Substitutions in a minibinder against a Paenibacillus GGDEF domain protein

The target, a GGDEF domain-containing protein from Paenibacillus (possibly one domain of it): MKYYGRIYTVLIVIGFQLVDFLNRSYNHLGFNYVDVLSYALTLTAGYLIGRKYDQAVFYSQRDELTTLYNRRFLSNFFSRLSPSGHTKYFVLIIDCDNFKTINDSHGHHMGDLVLQKAGTILRASTRKQDIVARWGGDEFVIIGQYDDKEAMGNFMQRLDEQFRTMSSDLGFPATISLGYSLYPDHSEELHELLRLADRNMYVSKEGKKKPF

The starting design, a 71-residue minibinder: MKKPKYKFYIPAPDGDPDNDGAGVLEFDDEEDFQDFIEALEDRYFPTNPDGYPNYSSYIETIREYIAEKKR

Predicted structure:
Amino acid sequence: MKYYGRIYTVLIVIGFQLVDFLNRSYNHLGFNYVDVLSYALTLTAGYLIGRKYDQAVFYSQRDELTTLYNRRFLSNFFSRLSPSGHTKYFVLIIDCDNFKTINDSHGHHMGDLVLQKAGTILRASTRKQDIVARWGGDEFVIIGQYDDKEAMGNFMQRLDEQFRTMSSDLGFPATISLGYSLYPDHSEELHELLRLADRNMYVSKEGKKKPF
Amino acid sequence: MKKPKYKFYIPAPDGDPDNDGAGVLEFDDEEDFQDFIEALEDRYFPTNPDGYPNYSSYIETIREYIAEKKR
Repeated sequence: MKYYGRIYTVLIVIGFQLVDFLNRSYNHLGFNYVDVLSYALTLTAGYLIGRKYDQAVFYSQRDELTTLYNRRFLSNFFSRLSPSGHTKYFVLIIDCDNFKTINDSHGHHMGDLVLQKAGTILRASTRKQDIVARWGGDEFVIIGQYDDKEAMGNFMQRLDEQFRTMSSDLGFPATISLGYSLYPDHSEELHELLRLADRNMYVSKEGKKKPF
Repeated sequence: MKKPKYKFYIPAPDGDPDNDGAGVLEFDDEEDFQDFIEALEDRYFPTNPDGYPNYSSYIETIREYIAEKKR
């Protein structure tokens, strides 16, 4: 939950205020405006501290350049999956074609913009429950519920089309290569699933780009 | 005066032949940017029958949210 910090810190403060209220009631003490102000100030402080915690969590889970999730968050999400469930998941690798050439020809600022545009495309093309992460410099990983091969093929085709549109808008090639594997069918281990997905990456291009 | 620290790229709407509708939303405050991303992720987006977002509807929804934010 992205609001845990401010919710829990406020609840903790309310708990302390309840104890204080009960103690005053037991000792037959009243409340004055200073007591009310103190409650307001401690609630405000609790909320602000909790908000700072939530901000720290937000940035600790995300890639600074693209604001997608980072590798650590995706790995933690994967570790919580259960192979005994009836739900299958795809693990999709997306690799930006010729990204080094883009940086060399157009500068690192253009490479960063390409990655930011990629982040928006990926976010716009995935379901709310799908996990989209920047795995490396020019690599992205998506984990989502697998329906069937046709749905997966349609999804991958839509991604390819959006990146081809981006390439046209930029005026230079910024296409992608795609490959996927299935949890738990192919493996229960993330790194093996990523390896298999990487080997399957030739599907989006007729040529063999990565001979793994 | 201040250089924006955070940028969010917005693709052109479908059918824009010159990409004239593409843009970059800029933020100079971390909290405002975080609030934007979190609100965007919490927002409902229309979906196709297969459960994936309709890309054009997603972009339109973002543009509507940005317009609301500017008020």

The site was largely helical and rich in basic residues. The binder's first helix lay against target Gln55, Phe58 and Tyr59, with acidic side chains reaching target Lys2, Arg51 and Arg62. The following loop met target Arg127, Phe155 and Arg158, while the binder's first strand and second helix covered the target stretch from Lys117 to Ala124. All structures and binding effects described here were predicted by a model, and none was measured. Each mutant was made from the best design so far, called the baseline, and compared with it.

1. The mutant with F8Y, E41Q and P53Y ranked far lower, with no reliable pose. In the baseline, strand residue Phe8 had only grazed the target, Glu41 in the first helix had formed a salt bridge with target Arg62, and loop residue Pro53 had rested on target Ser125, Thr126 and Arg127. Losing the charge or crowding the loop could explain the result, but the effects could not be separated.

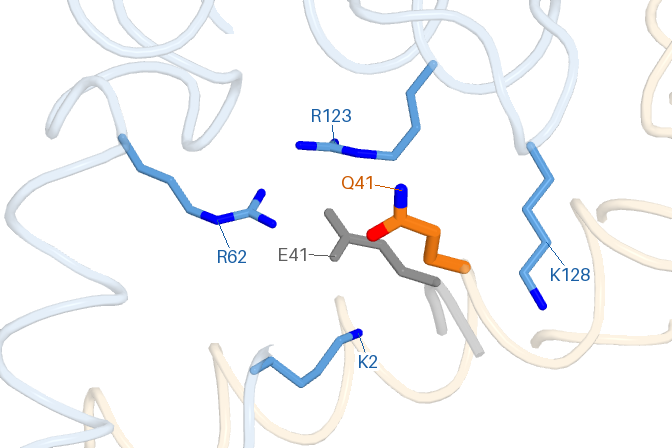
E41Q near target Lys2, Arg62, Arg123 and Lys128, with the mutant laid onto the baseline pose, the old side chain gray, the new one orange and target residues blue. Dashes in these pictures mark polar contacts in a single prediction; the text follows the consensus of the predictions, so the two can differ.

2. With E30D and D50N, predicted affinity decreased sharply, and the complex could not be modelled with confidence. Binder Glu30, in the first helix, had packed on target Tyr59 and shared a backbone hydrogen bond with it. Loop residue Asp50 had paired with target Arg158. One substitution shortened an acid and the other removed a charge, and either might have been responsible.

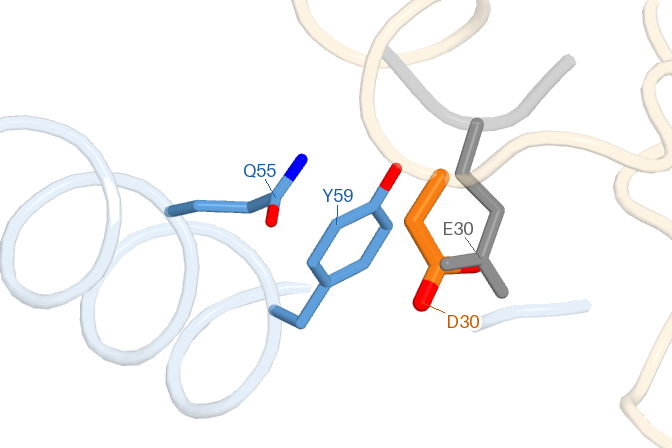
E30D beside target Gln55 and Tyr59.

3. P53A underperformed in silico. The proline had contacted target Ser125, Thr126 and Arg127, whereas alanine reached only Ser125. New contacts from binder Phe8 and Pro11 evidently did not compensate. Proline's ring probably both filled this spot and held the binder loop in shape.

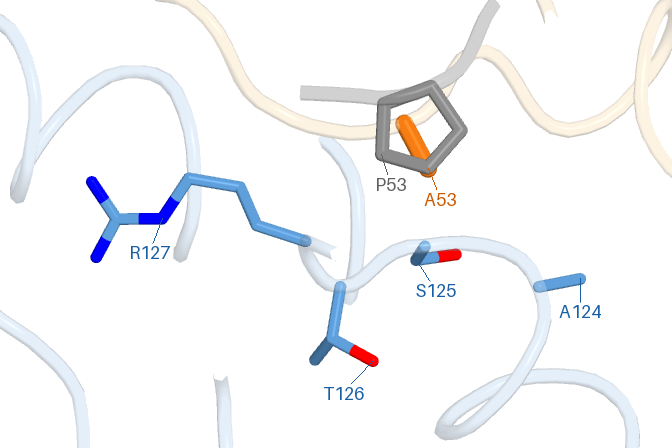
P53A with target Ala124, Ser125, Thr126 and Arg127.

4. Y52D caused a large decrease in predicted affinity and left no dependable pose. The loop tyrosine had packed against target Arg127, Phe155 and Arg158 and hydrogen-bonded to Arg127. Aspartate might seem a good partner for two arginines, but the result suggested that this patch needed a broad ring more than a negative charge.

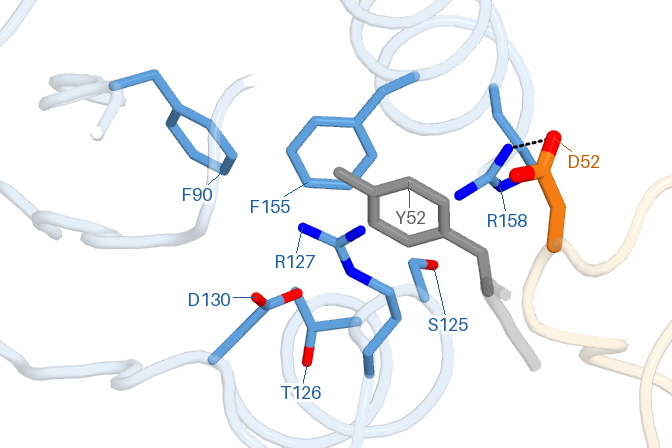
Y52D among target Phe90, Arg127, Phe155 and Arg158.

5. A12K with E30D ranked higher and became the baseline. Neither alanine nor lysine at binder loop position 12 held a steady target contact, and Asp30 kept the interactions with target Tyr59. Elsewhere, binder Asp18 gained a salt bridge to target Lys117, and binder Tyr9 replaced Pro11 in packing on target Thr120. The contacts did not reveal which substitution helped. Since E30D was tolerated here, D50N became the likelier cause of the drop in mutant 2.

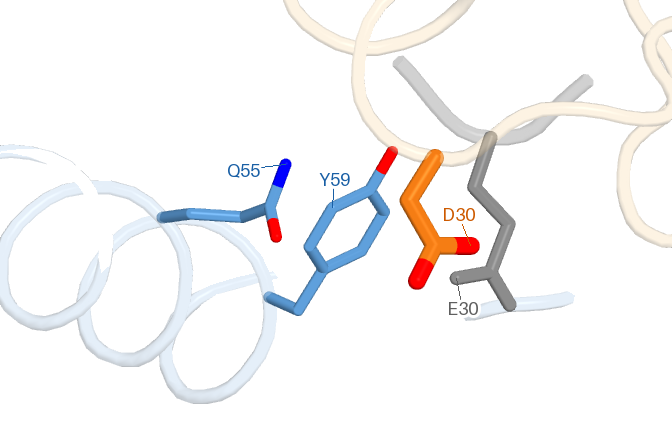
E30D next to target Gln55 and Tyr59.

6. Y58V left predicted affinity essentially unchanged, so the baseline stayed. In the binder's second helix, the tyrosine had covered target Arg123 and Ala124, while valine touched only Ala124. Binder Phe8 and Glu41 picked up contacts with Arg123, perhaps offsetting that loss and others, including the bridge from binder Asp18.

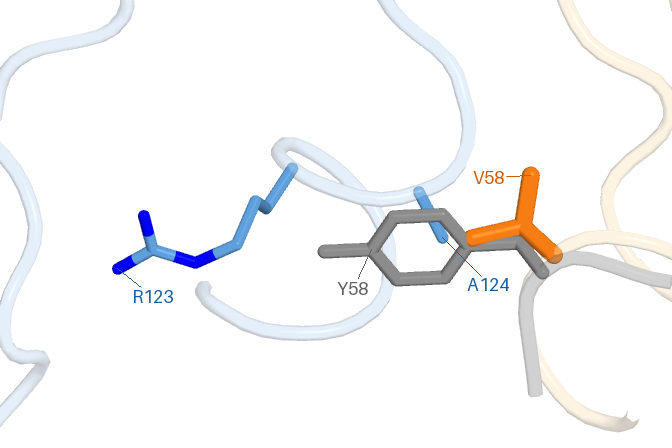
Y58V beside target Arg123 and Ala124.

7. E41L ranked far lower on its own, and no trustworthy pose emerged. Leucine suits a helix but could not replace the glutamate's salt bridge to target Arg62. Together with mutant 1, which also neutralized this position, the result suggested that the binder needed a negative charge here.

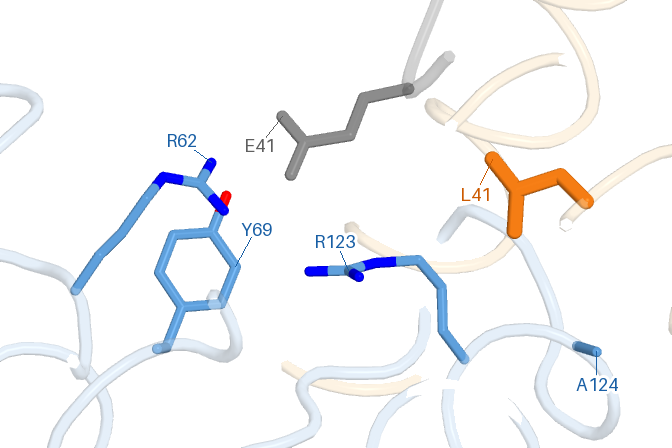
E41L near target Arg62, Tyr69, Arg123 and Ala124, with the mutant laid onto the baseline pose.

8. Combining D30E with Y52F decreased predicted affinity. Binder Glu30 made the same contacts with target Tyr59 as the aspartate had. Phe52 stayed on target Arg127 and Phe155 but, lacking a hydroxyl, lost the hydrogen bond to Arg127, along with packing on target Thr126 and Arg158. The visible losses centred on position 52, although that did not establish the cause.

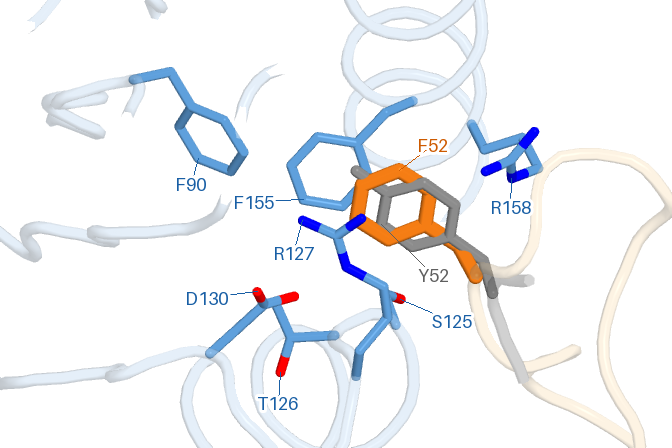
Y52F with target Thr126, Arg127, Phe155 and Arg158.

9. F45K outperformed the baseline in silico and replaced it. The loop phenylalanine had made no lasting target contact, whereas lysine hydrogen-bonded to the backbone of target Arg123 and Thr126. Carbonyl oxygens near the end of a helix are good acceptors for a lysine's amino group, which may explain how a positive charge helped on so basic a surface. Binder Glu41 also gained a salt bridge to target Arg123, while Tyr52 lost some packing and Asp18 lost its bridge.

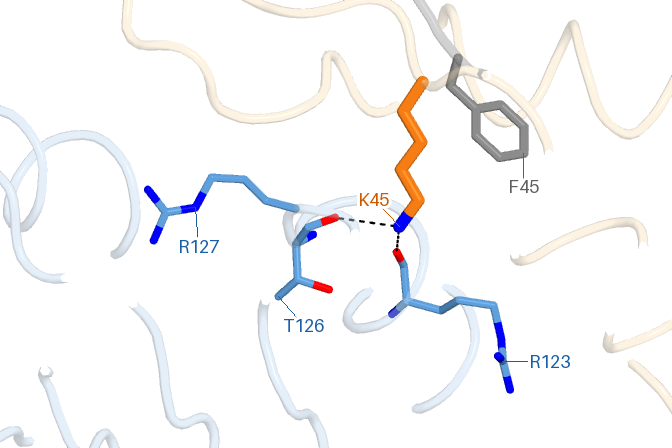
F45K beside target Arg123, Thr126 and Arg127.

10. On the baseline carrying Lys45, the pair D30E and Y52F again ranked lower. Binder Glu30 still packed on target Tyr59 but lost the backbone hydrogen bond. Phe52 kept its packing on target Arg127 and Phe155 without the tyrosine's hydrogen bond. Each position had given up a polar contact, so the cause remained ambiguous.

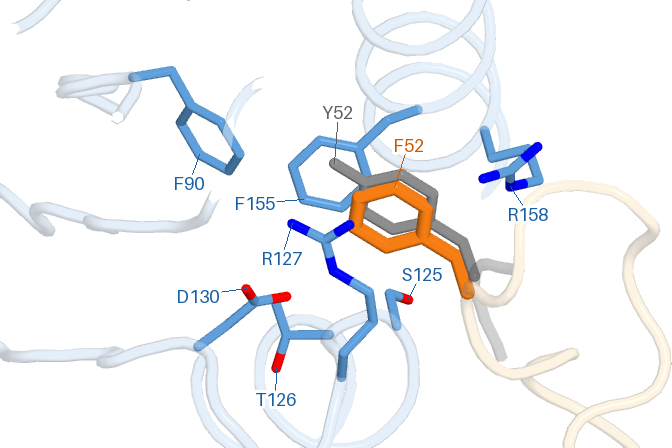
Y52F near target Phe90, Arg127, Phe155 and Arg158.

11. Y52F alone ranked level with the baseline and was not kept. The hydrogen bond to target Arg127 disappeared, but the ring added target Phe90 to its contacts with Arg127 and Phe155. The hydroxyl therefore seemed dispensable, which pointed to D30E as the likely liability in mutants 8 and 10.

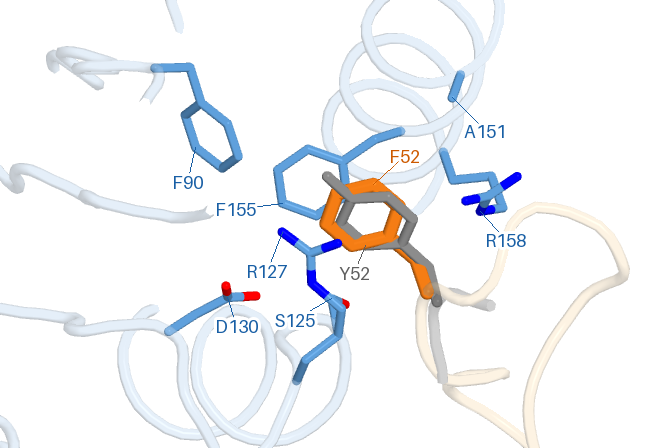
Y52F among target Phe90, Arg127, Ala151 and Phe155.

12. When Y58V was tried on this baseline, predicted affinity decreased. Both tyrosine and valine packed on target Ala124, so the local contacts offered no explanation. Farther away, binder Gln34 lost target Gln55 and Tyr59, and binder Ile37 lost target Thr67, despite some gains elsewhere. Set against mutant 6, this suggested that valine's effect depended on the surrounding sequence.

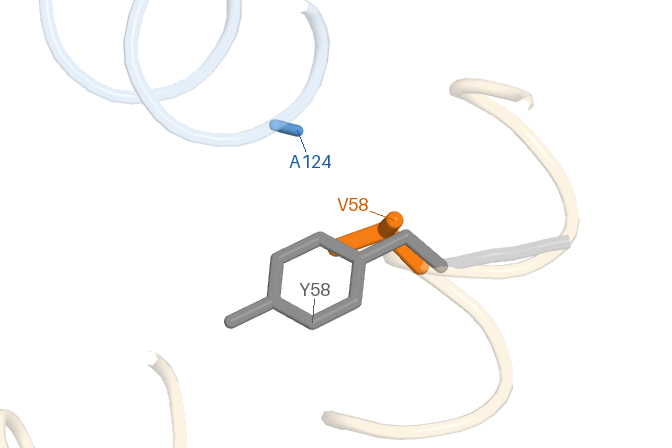
Y58V against target Ala124.

13. The mutant carrying D30E, Q34I and K45F underperformed in silico. In the binder's first helix, Ile34 packed on target Gln55, Phe58 and Tyr59 just as glutamine had, and Glu30 stayed on Tyr59. Phe45 gave up the lysine's hydrogen bonds to the target backbone. Reversing two previously adopted substitutions could account for the decline, so the effect of Q34I remained unknown.

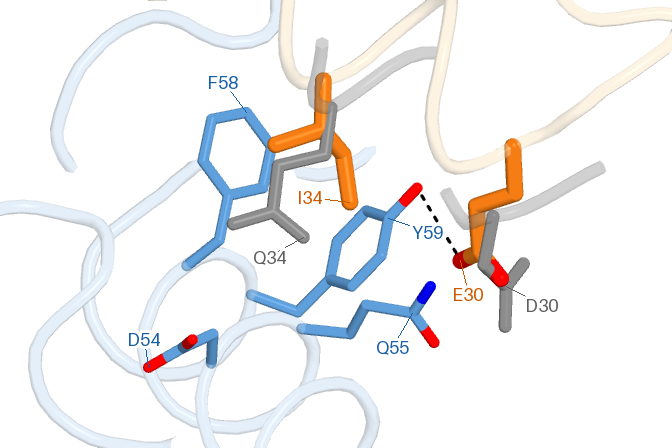
Q34I and D30E with target Asp54, Gln55, Phe58 and Tyr59.

14. F33N ranked lower. The phenylalanine, also in the first helix, had packed on target Tyr59 and Thr67, but asparagine merely brushed Tyr59. A small polar side chain probably left this surface poorly covered, and asparagine is also less suited to a helix.

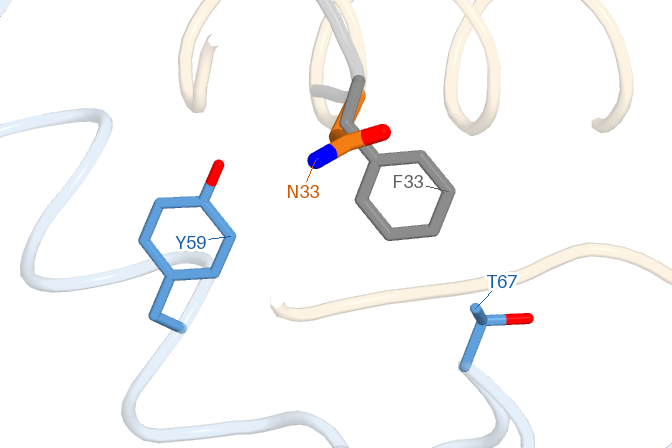
F33N beside target Tyr59 and Thr67.

15. With P13F, Y52F and Y58V together, predicted affinity increased, and all three entered the baseline. Loop residue Pro13 had lacked a steady contact, and Phe13 only skimmed target Gln162 and Thr165. Phe52 again traded its hydrogen bond for packing on target Phe90, and Val58 stayed on target Ala124. Binder Phe8, Tyr9 and Pro11 gained packing on target Thr120, Leu113 and Lys117, respectively, while a few other contacts were lost. Neither Y52F nor Y58V had helped alone, so P13F may have contributed indirectly, but it was never tested separately.

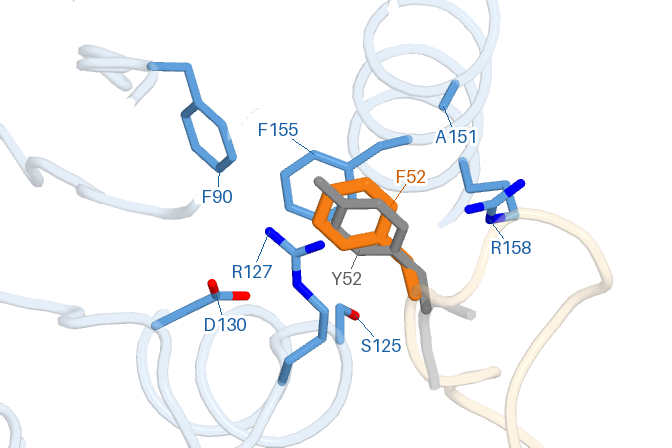
Y52F with target Phe90, Arg127, Phe155 and Arg158.

16. F8Q, D30I and Y55D together ranked far lower and yielded no credible pose. Binder Phe8 had packed on target Thr120, Asp30 had hydrogen-bonded to target Tyr59, and Tyr55 in the second helix had covered target Ile121, Ala124 and Gln162. Putting a charge on that partly nonpolar patch was plausibly costly, but two rings and a polar contact were removed at once.

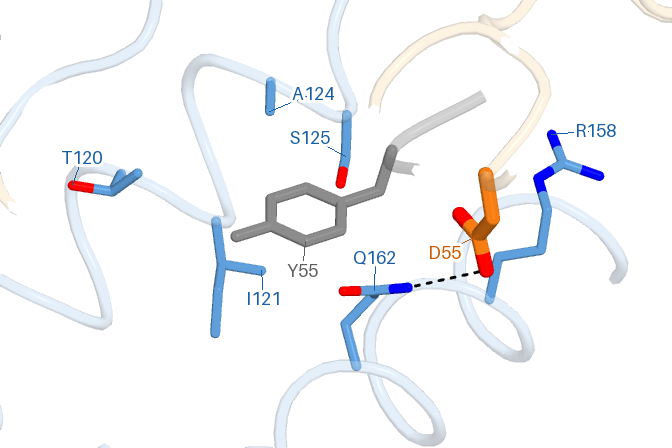
Y55D near target Ile121, Ala124, Arg158 and Gln162.

Mutant 15 was the best design overall. It carried A12K, P13F, E30D, F45K, Y52F and Y58V, had a confidently modelled interface, and ranked far higher than the starting design.

The final sequence: MKKPKYKFYIPKFDGDPDNDGAGVLEFDDDEDFQDFIEALEDRYKPTNPDGFPNYSSVIETIREYIAEKKR

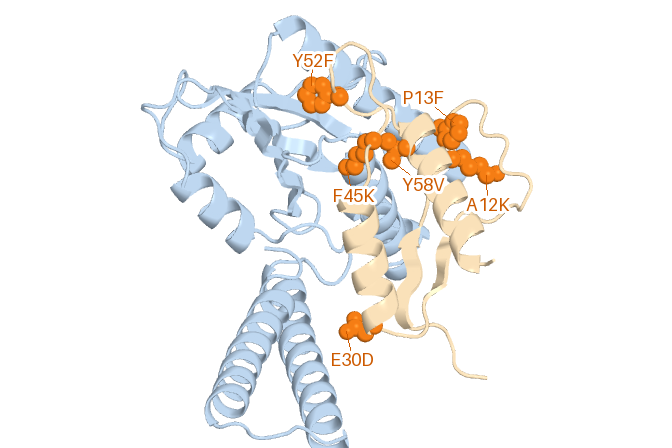
The final complex, with the target pale blue, the binder pale orange and side chains that differ from the start as orange spheres.

For this target, the predictions favored a binder that combined well-placed charges with ring-shaped side chains. The clearest preferences were glutamate at binder position 41, facing target Arg62 and Arg123, and lysine at 45, reaching the target backbone at Arg123 and Thr126. Binder position 52 called for an aromatic ring, either tyrosine or phenylalanine, against target Arg127 and Phe155. Proline suited position 53 beside target Ser125 to Arg127, and phenylalanine suited position 33 near target Thr67.

Less directly, because they changed only in combinations, the predictions favored aspartate over glutamate at binder position 30, aspartate at 50 opposite target Arg158, and tyrosine at 55 over target Ile121 and Ala124. Binder Tyr9, Pro11, Glu31, Glu38 and Asp42 also contacted the target but were never varied. Lys12, Phe13 and Val58 were best regarded as parts of favorable combinations. The changes to avoid, as modelled, were neutralizing binder Glu41 and probably Asp50, shrinking Pro53, and replacing the rings at 33 or 52 with small polar side chains, even an acidic one beside the target's arginines.